# Side-chain replacements in a minibinder for a clostridial tetraphosphatase

An arginine on one helix of the target, the symmetrical bis(5'-nucleosyl)-tetraphosphatase from Clostridia, meets a run of acidic side chains in a loop of an 85-residue minibinder. Every structure here is modelled, and every verdict on binding is a computed judgement of that modelled interface, with nothing measured.

Target sequence: MTEREKIRLLQEMISQKRLKHSLAVRDVAVDLAKEYGADIKKARTAGLLHDSAKGISNDNLLQMAQEFGIVVDDVISTVPSLLHGPIGAKLVQKEFGIEDKEILNAIKIHTLGAEEMTILEKIIFIADYIEPNRTCAGLDELRKKARVNLDSAIRIACDRTLKYHIRNEDLIHPQTLATRNAFLRKDG

Starting binder: NEEKSYILKVIKISEDQIQIYLLEIQGGKIIRISSRFFDINDDEFIEDNTEEAREARRKEMAADVAEYAELVKEEYPNVIIIFIN

Backbone model:
Amino acid sequence: MTEREKIRLLQEMISQKRLKHSLAVRDVAVDLAKEYGADIKKARTAGLLHDSAKGISNDNLLQMAQEFGIVVDDVISTVPSLLHGPIGAKLVQKEFGIEDKEILNAIKIHTLGAEEMTILEKIIFIADYIEPNRTCAGLDELRKKARVNLDSAIRIACDRTLKYHIRNEDLIHPQTLATRNAFLRKDG
Amino acid sequence: NEEKSYILKVIKISEDQIQIYLLEIQGGKIIRISSRFFDINDDEFIEDNTEEAREARRKEMAADVAEYAELVKEEYPNVIIIFIN
């Protein structure tokens, strides 16, 4: 499947706004892969396809998690949007024929991260956070950090996510904290 | 060998949420269902949640829905579009 064919299929699956975001994440992921010596083709594919599940309602995400045998913990049952990573990986495999486990795992964990991530997984995690259509305050400093210290950028992104959820009185998935702590240790 | 027909159901769940189903029909039976969900609260981080900002997101959602409907009409020119409130 060519990239043009992937983009056409994505147009049927996600909003124009999400497609614009996905194209921007693809481009940032390619740039970061060049900076860090990672597989550029894998970064391009994972970045483009990472949000494939964003056109799915919360009820349908829960139903699909059951069908795919994806574990739903107490936080995810309350915040089903957290399933977009795991469901996205299954959709990318099913709809785009992607079998590369590194690409699929980068998509699977892109929302919450993990304590141990490959360079590709780190790139997709941070590219999703810093792509140029994001307008959150303080992103210019984070974008600069990401180009020189990827682990530090990931920890800072986790800090910002935690602060956002505390401020908005949201449930916080413990994996976000685990990712943050792991990358704080690496930064230290 | 019966000819396929298509129905696009556009369901307004609320002012903030729209669910769309594309039904592929052959021989009087639904043989495929595709779905698409739109929510103005889809962003991971919402910095501005004033009524003005929410209304701007509703307009963006309406434009996204219209564009999706146009893509469906280009693919299936004889599609029947049904709006449900």
């Amino acid at each position: 499947m060519t990239e043009r064919e992937k983009i056409r299929l994505l147009q049927e699956m996600i909003s124009q706004k999400r497609l614009k975001h996905s194209l921007a994440v693809r481009d940032v992921a390619v740039d970061l892969a060049k900076e860090y010596g990672a597989d550029i083709k894998k970064a391009r594919t994972a970045g483009l396809l990472h949000d494939s599940a964003k056109g799915i309602s919360n009820d349908n995400l829960l139903q699909m998690a059951q069908e795919f045998g994806i574990v739903v913990d107490d936080v995810i049952s309350t915040v089903p949007s957290l399933l977009h990573g795991p469901i996205g990986a299954k959709l990318v495999q099913k709809e785009f024929g992607i079998e590369d486990k590194e690409i699929l795992n980068a998509i699977k964990i892109h929302t919450l991260g993990a304590e141990e991530m490959t360079i590709l997984e780190k790139i997709i995690f941070i590219a999703d956070y810093i792509e140029p259509n994001r307008t959150c305050a303080g992103l210019d400093e984070l974008r600069k950090k990401a180009r020189v210290n990827l682990d530090s950028a990931i920890r800072i992104a986790c800090d910002r996510t935690l602060k956002y959820h505390i401020r908005n009185e949201d449930l916080i998935h413990p994996q976000t904290l685990a990712t943050r702590n792991a990358f704080l240790r690496k930064d230290g | 060998n019966e000819e396929k027909s298509y129905i696009l159901k556009v369901i307004k769940i609320s002012e903030d949420q729209i669910q769309i189903y594309l039904l592929e029909i052959q021989g009087g039976k639904i043989i495929r269902i595709s779905s698409r969900f739109f929510d103005i609260n889809d962003d991971e981080f919402i910095e501005d949640n004033t009524e003005e900002a929410r209304e701007a997101r509703r307009k963006e959602m309406a434009a996204d829905v219209a564009e999706y409907a146009e893509l469906v009409k280009e693919e299936y020119p004889n599609v029947i579009i049904i709006f449900i409130n």

That arginine is the target's Arg18. With the target's Lys17, Lys54 and Arg134, it forms a positive patch facing the binder's Asp42, Asp43 and Glu44. The binder's third strand pairs with the target backbone at Gly55, while its helix lies along the target from Arg8 to Lys17. Each step makes one replacement in the incumbent, the best binder so far.

## Glu67 to Tyr

What happens when Glu67, on the binder's helix, becomes Tyr? The replacement comes out ahead in the prediction and is carried forward. Both side chains rest against the target's Gln16, but nearby the binder's Asp64 now forms hydrogen bonds to that glutamine and its backbone. The benefit may come from these bonds, or from removing a negative charge one helical turn from Asp64.

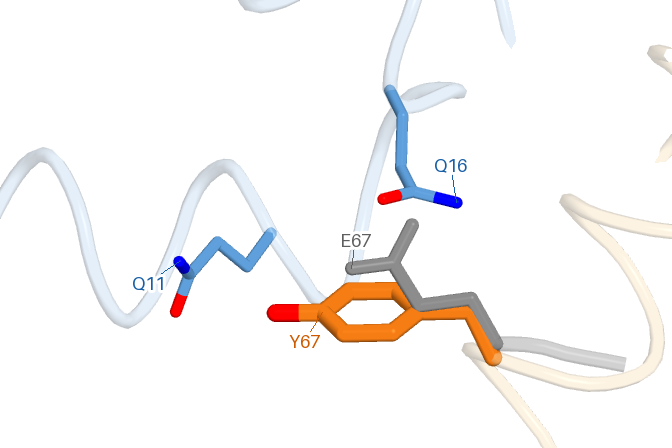
Glu67 to Tyr, with the old side chain in gray, the new one in orange, and the target's Gln11 and Gln16 in blue. Dashes in these pictures mark polar contacts in a single prediction; the text follows the consensus of the predictions, so the two can differ.

## Glu44 to Pro

How does the binder's acidic loop respond to changing Glu44 to Pro? The result is a large predicted loss, and the incumbent stays. Glu44 forms salt bridges with the target's Arg18, Lys54 and Arg134, although it also sits near the target's negative Asp51 and Asp128. With proline, the binder cannot be placed reliably on the target. Proline removes the charge and restricts the backbone, and either effect could unsettle this version of the design.

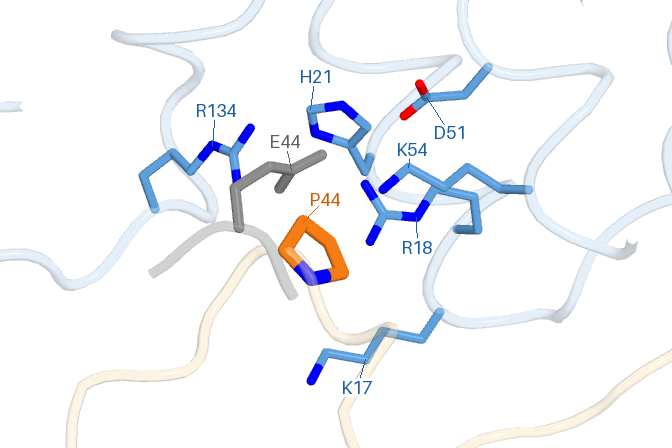
Glu44 to Pro, laid onto the earlier design's pose, among the target's Lys17, Arg18, His21, Asp51, Lys54 and Arg134.

## Asn78 to Asp

Does changing Asn78 to Asp, in a binder loop, make a difference? The prediction is about the same, so Asn78 remains. Neither residue keeps a contact with the target, which probably leaves the new charge with nothing to attract or repel.

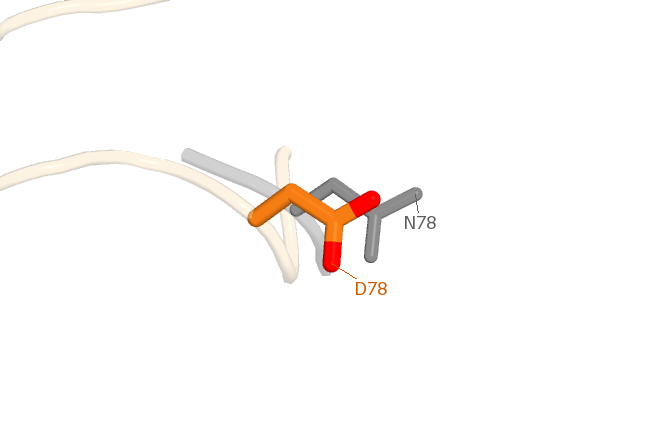
Asn78 to Asp, with no target residue near enough to draw.

## Ser5 to Glu

What about Ser5 to Glu, on the binder's first strand? It ties with the incumbent in silico and is set aside. Glutamate is longer than serine and carries a charge, but like serine it finds no lasting partner on the target.

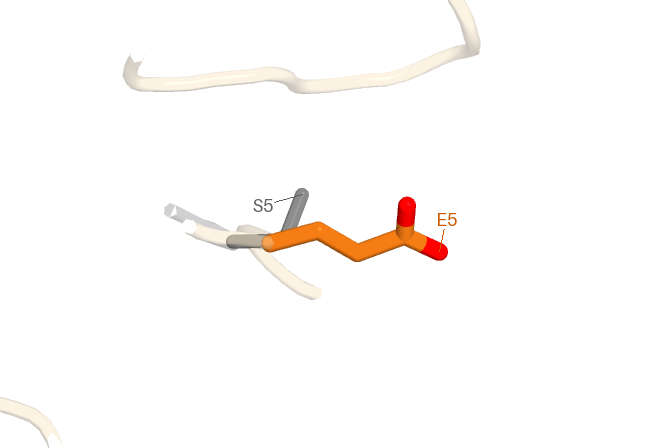
Ser5 to Glu, with no target residue within drawing range.

## Asp64 to His

Where does Asp64 to His, on the binder's helix, leave the design? It falls far behind in the prediction, and Asp64 is kept. The aspartate nestles against the target's Ser15 and Gln16, hydrogen bonding to the glutamine and its backbone, whereas the histidine variant yields no dependable complex. A short carboxylate suits backbone NH groups exposed near the start of a helix, and a bulkier, mostly neutral ring is plausibly a poor substitute.

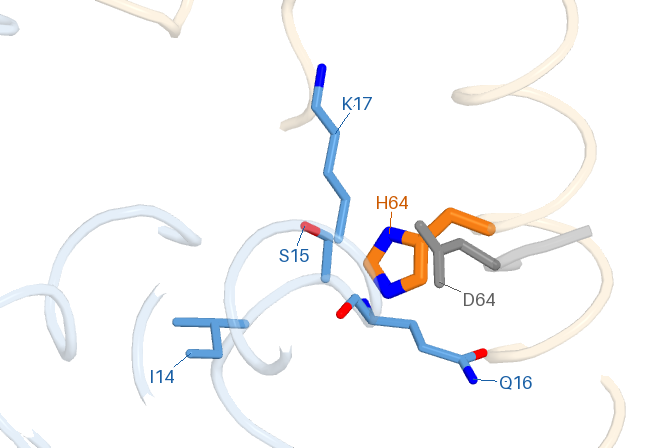
Asp64 to His beside the target's Ile14, Ser15, Gln16 and Lys17.

## Tyr76 to Arg

What follows from Tyr76 to Arg, in the loop after the binder's helix? A large predicted gain makes this the new incumbent. Tyrosine has no consistent contact with the target, while arginine forms a salt bridge with the target's Glu12. A long, positive side chain suits that acidic residue, and the new pairing likely helps settle this end of the interface.

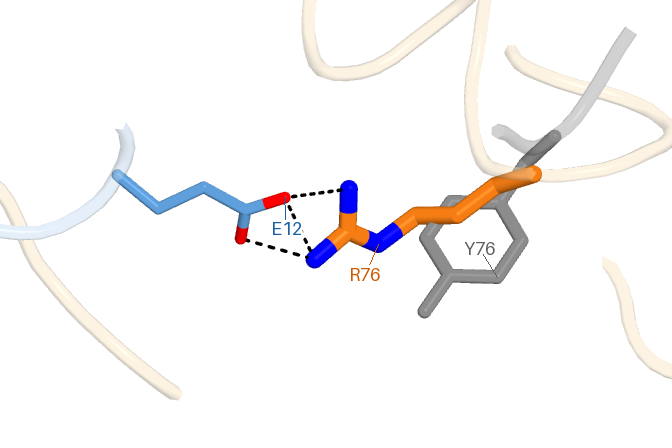
Tyr76 to Arg with the target's Glu12.

## Phe38 to Asp

How does Phe38 to Asp, on the binder's third strand, fare? It outperforms the incumbent in silico and joins Tyr67 and Arg76 in the design. Phenylalanine has no steady partner on the target, and aspartate only grazes the target's Ser15.

More changes elsewhere. The binder's Leu22 and Ser34 now lie against the target's Glu12, and the binder's Arg32 forms a salt bridge with it. Meanwhile, the binder's Arg36 gives up hydrogen bonds to the target backbone at Glu12 and Ile14, and its Asp64 loses one to the target's Gln16. The gain may therefore reflect a shift in how the sheet sits on the target.

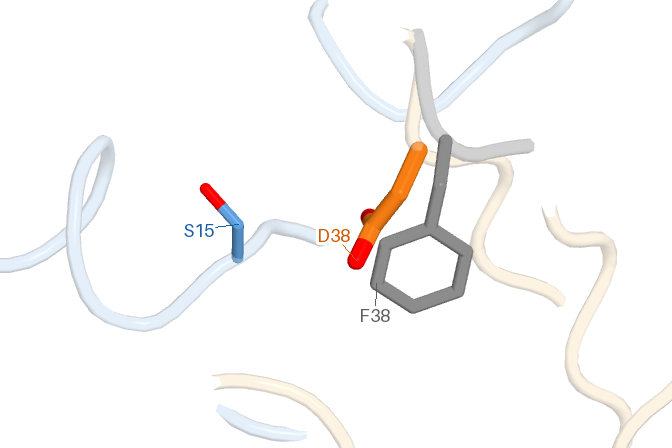
Phe38 to Asp near the target's Ser15.

## Asp64 to Glu

What does Asp64 to Glu do, keeping the charge on the binder's helix but adding a carbon? It underperforms in silico and is dropped. Glutamate still lies against the target's Ser15 and Gln16 and bonds to the Gln16 backbone, but it trades the hydrogen bond to the target's Lys17 backbone for one to the Gln16 side chain. Among other shifts, the binder's Glu60 loses its salt bridge with that lysine. Length appears to matter here as well as charge.

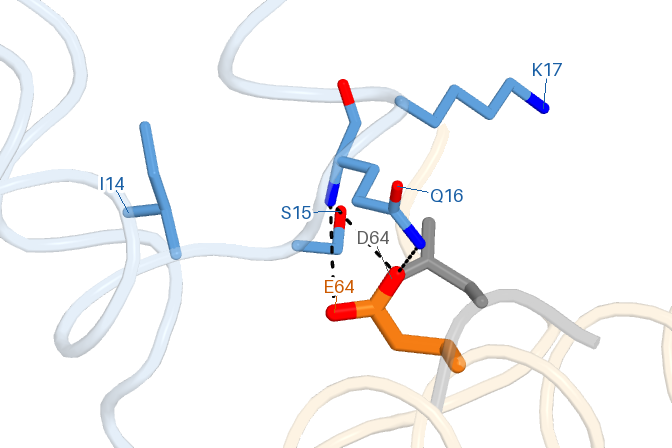
Asp64 to Glu alongside the target's Ile14, Ser15, Gln16 and Lys17.

## Tyr67 to Leu

What is the effect of Tyr67 to Leu, which takes a ring off the binder's helix? The prediction holds level, and Tyr67 stays. Leucine leans on the target's Gln16 as tyrosine does, suggesting that this contact needs neither an aromatic ring nor a hydroxyl.

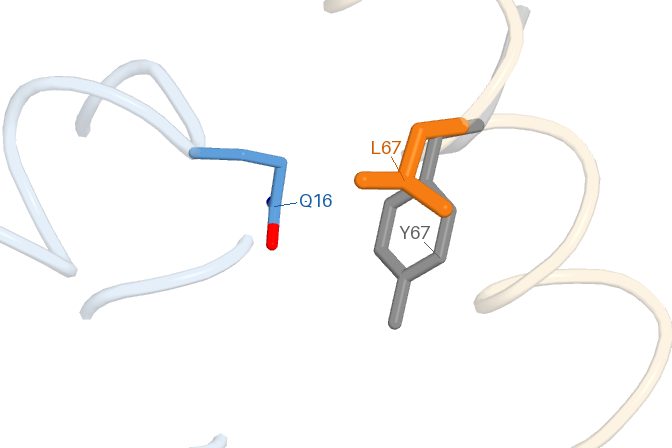
Tyr67 to Leu next to the target's Gln16.

## Glu44 to Pro, with Arg76 and Asp38 present

How does Glu44 to Pro turn out in the present incumbent? This time the two designs are about even in the prediction, and Glu44 is retained. The salt bridges from this position disappear, and proline only brushes the target's Lys54, Arg134 and Tyr164. The binder's Asp43 also loses its pairing with the target's Lys17.

The same replacement was very costly before Arg76 and Asp38 arrived. Perhaps the contacts since gained around the target's Glu12 make the binder less dependent on its acidic loop. The value of a side chain can change with the rest of the design.

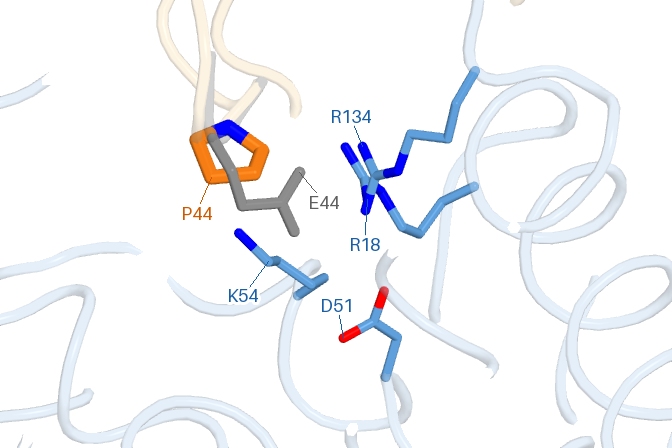
Glu44 to Pro with the target's Arg18, Asp51, Lys54 and Arg134.

## Ile30 to Ser

What comes of Ile30 to Ser, on the binder's third strand? It brings a predicted loss, so Ile30 stays. Neither residue holds a contact with the target, yet the binder's Leu22, Arg32 and Ser34 all lose contacts with the target's Glu12. Branched, nonpolar isoleucine favors strands, so it may support the part of the sheet that presents those residues.

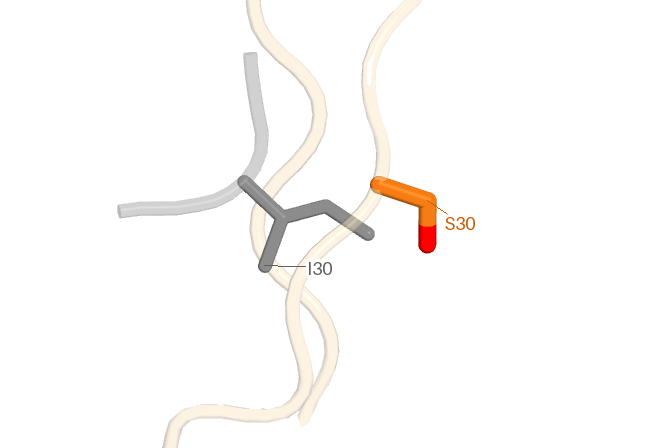
Ile30 to Ser, with no target residue close enough to appear.

## Asp64 to Met

How does the binder's helix take Asp64 to Met? The variant underperforms by a wide margin in silico and is discarded. Aspartate hydrogen bonds to the target backbone at Gln16 and Lys17, while methionine leaves the binder without a trustworthy placement. Its long, nonpolar side chain is ill suited to those bonds. Together with histidine and glutamate, it points to a need for a short, charged hydrogen-bond acceptor.

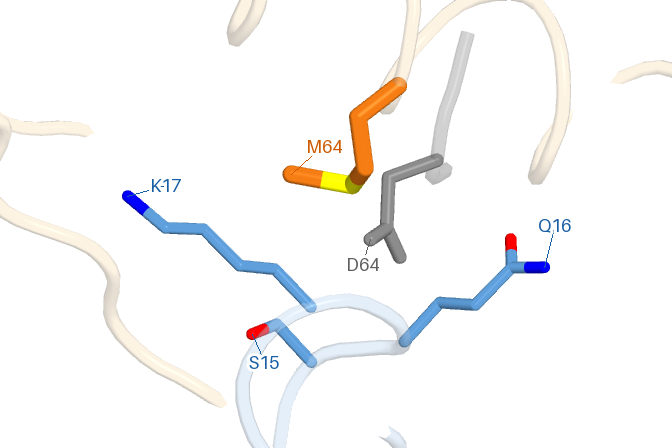
Asp64 to Met by the target's Ser15, Gln16 and Lys17.

## Tyr68 to Arg

What does Tyr68 to Arg, also on the binder's helix, produce? It comes out behind in the prediction, and Tyr68 is kept. Tyrosine lies across the target's Gln11 and Glu12. Arginine hydrogen bonds to their backbone and still touches Glu12, but forms no salt bridge, and the binder's Leu22 and Ser34 stop packing against that glutamate. The broad ring may fit this spot better, and a positive charge near an acid does not guarantee a pairing.

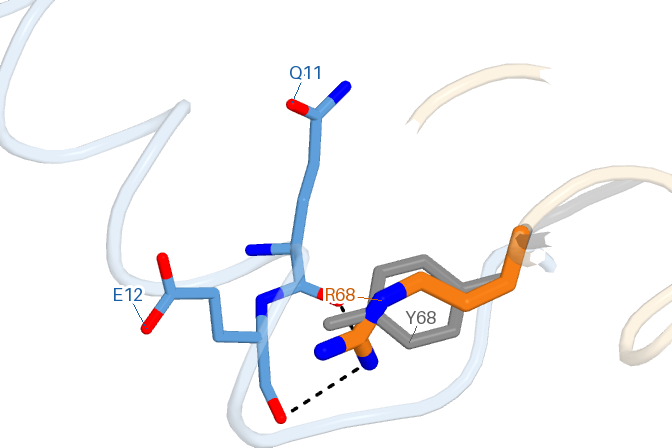
Tyr68 to Arg with the target's Gln11 and Glu12.

## Tyr67 to Phe

Does Tyr67 to Phe, which removes only a hydroxyl from the binder, alter the picture? There is no clear predicted change, and the incumbent stands. Phenylalanine keeps the contact with the target's Gln16, agreeing with the leucine result that the hydroxyl seems dispensable.

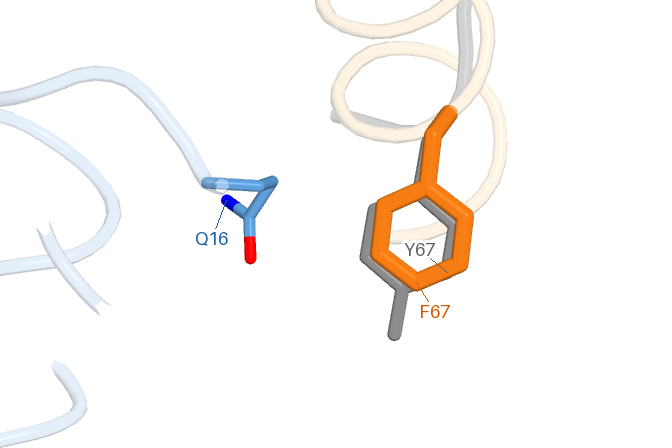
Tyr67 to Phe beside the target's Gln16.

## Tyr67 to Gln

And Tyr67 to Gln, which puts a polar amide at the same binder position? This too draws level in silico and is not adopted. Glutamine only skims the target's Gln16, so close packing there seems to matter little. Tyr, Leu, Phe and Gln are all uncharged, which suggests that the earlier gain came from removing glutamate's charge, although that comparison used a different incumbent.

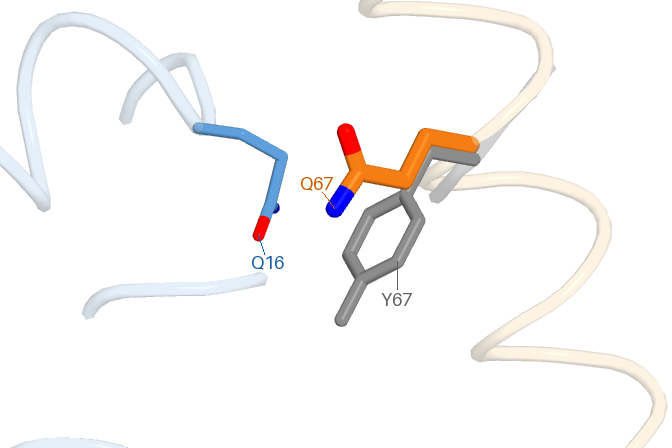
Tyr67 to Gln near the target's Gln16.

## Gly28 to Asn

What happens with Gly28 to Asn, in the loop before the binder's third strand? The prediction barely moves, and Gly28 remains. Neither residue engages the target in a sustained way, and the loop apparently has room for a side chain.

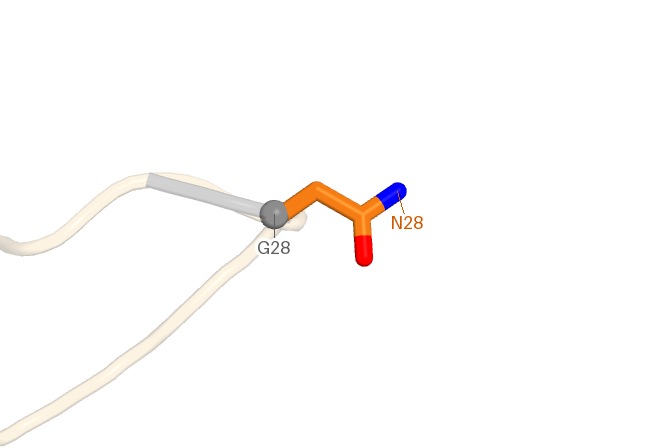
Gly28 to Asn, with no target residue near enough to show.

## Leu22 to Tyr

How does Leu22 to Tyr, on the binder's second strand, compare? It roughly matches the incumbent in silico, so Leu22 stays. Either side chain rests on the target's Glu12. With tyrosine, the binder's Arg76 loses its salt bridge to that glutamate, and both it and the binder's Arg32 approach the target's like-charged Arg8. The contacts do not explain why this costs nothing, and they caution against treating that bridge as indispensable.

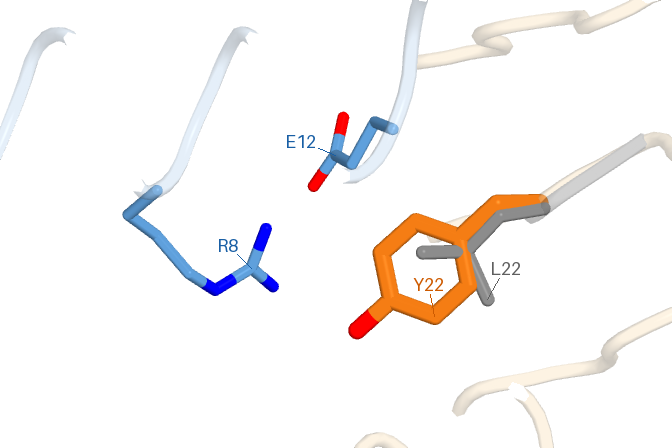
Leu22 to Tyr with the target's Arg8 and Glu12.

## The resulting design

The best design overall combines Glu67 to Tyr, Tyr76 to Arg and Phe38 to Asp. It comes out far ahead of the start in the prediction, and its interface is modelled with confidence.

Final binder: NEEKSYILKVIKISEDQIQIYLLEIQGGKIIRISSRFDDINDDEFIEDNTEEAREARRKEMAADVAYYAELVKEERPNVIIIFIN

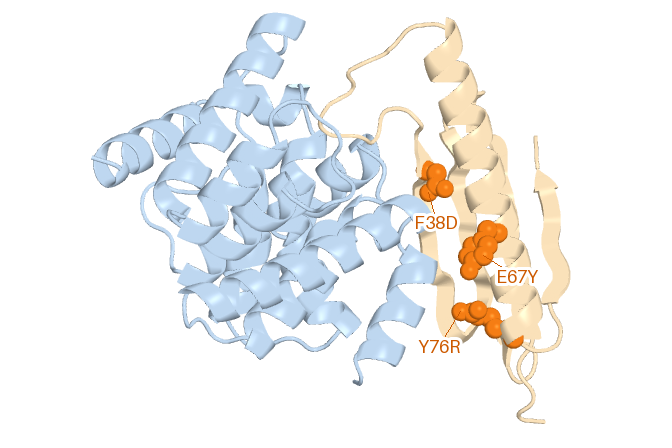
The whole final complex, with the target in pale blue, the binder in pale orange, and the side chains that differ from the start as orange spheres.

## What this target wants from a binder

The predictions favor aspartate at binder position 64, where it accepts hydrogen bonds from the target backbone at Gln16 and Lys17. They also favor surrounding the target's Glu12, with positive charge from the binder's Arg76 and Arg32 and packing from its Leu22, Ser34 and Tyr68. Aspartate is preferred to phenylalanine at binder position 38, while position 67 accepts varied uncharged side chains.

In the modelled complex, the binder's acidic residues 42 to 44 face the positive patch around the target's Arg18. The binder's Phe37 lies against the target's Ile56 and Ser57, and its Phe45 against the target's Tyr129, Thr161 and Tyr164, though no step tests either ring.

The predictions argue against longer or bulkier residues at binder position 64, arginine at 68, serine at 30 and probably glutamate at 67. Proline at 44 is a risk, tolerated here only once Arg76 and Asp38 are in place.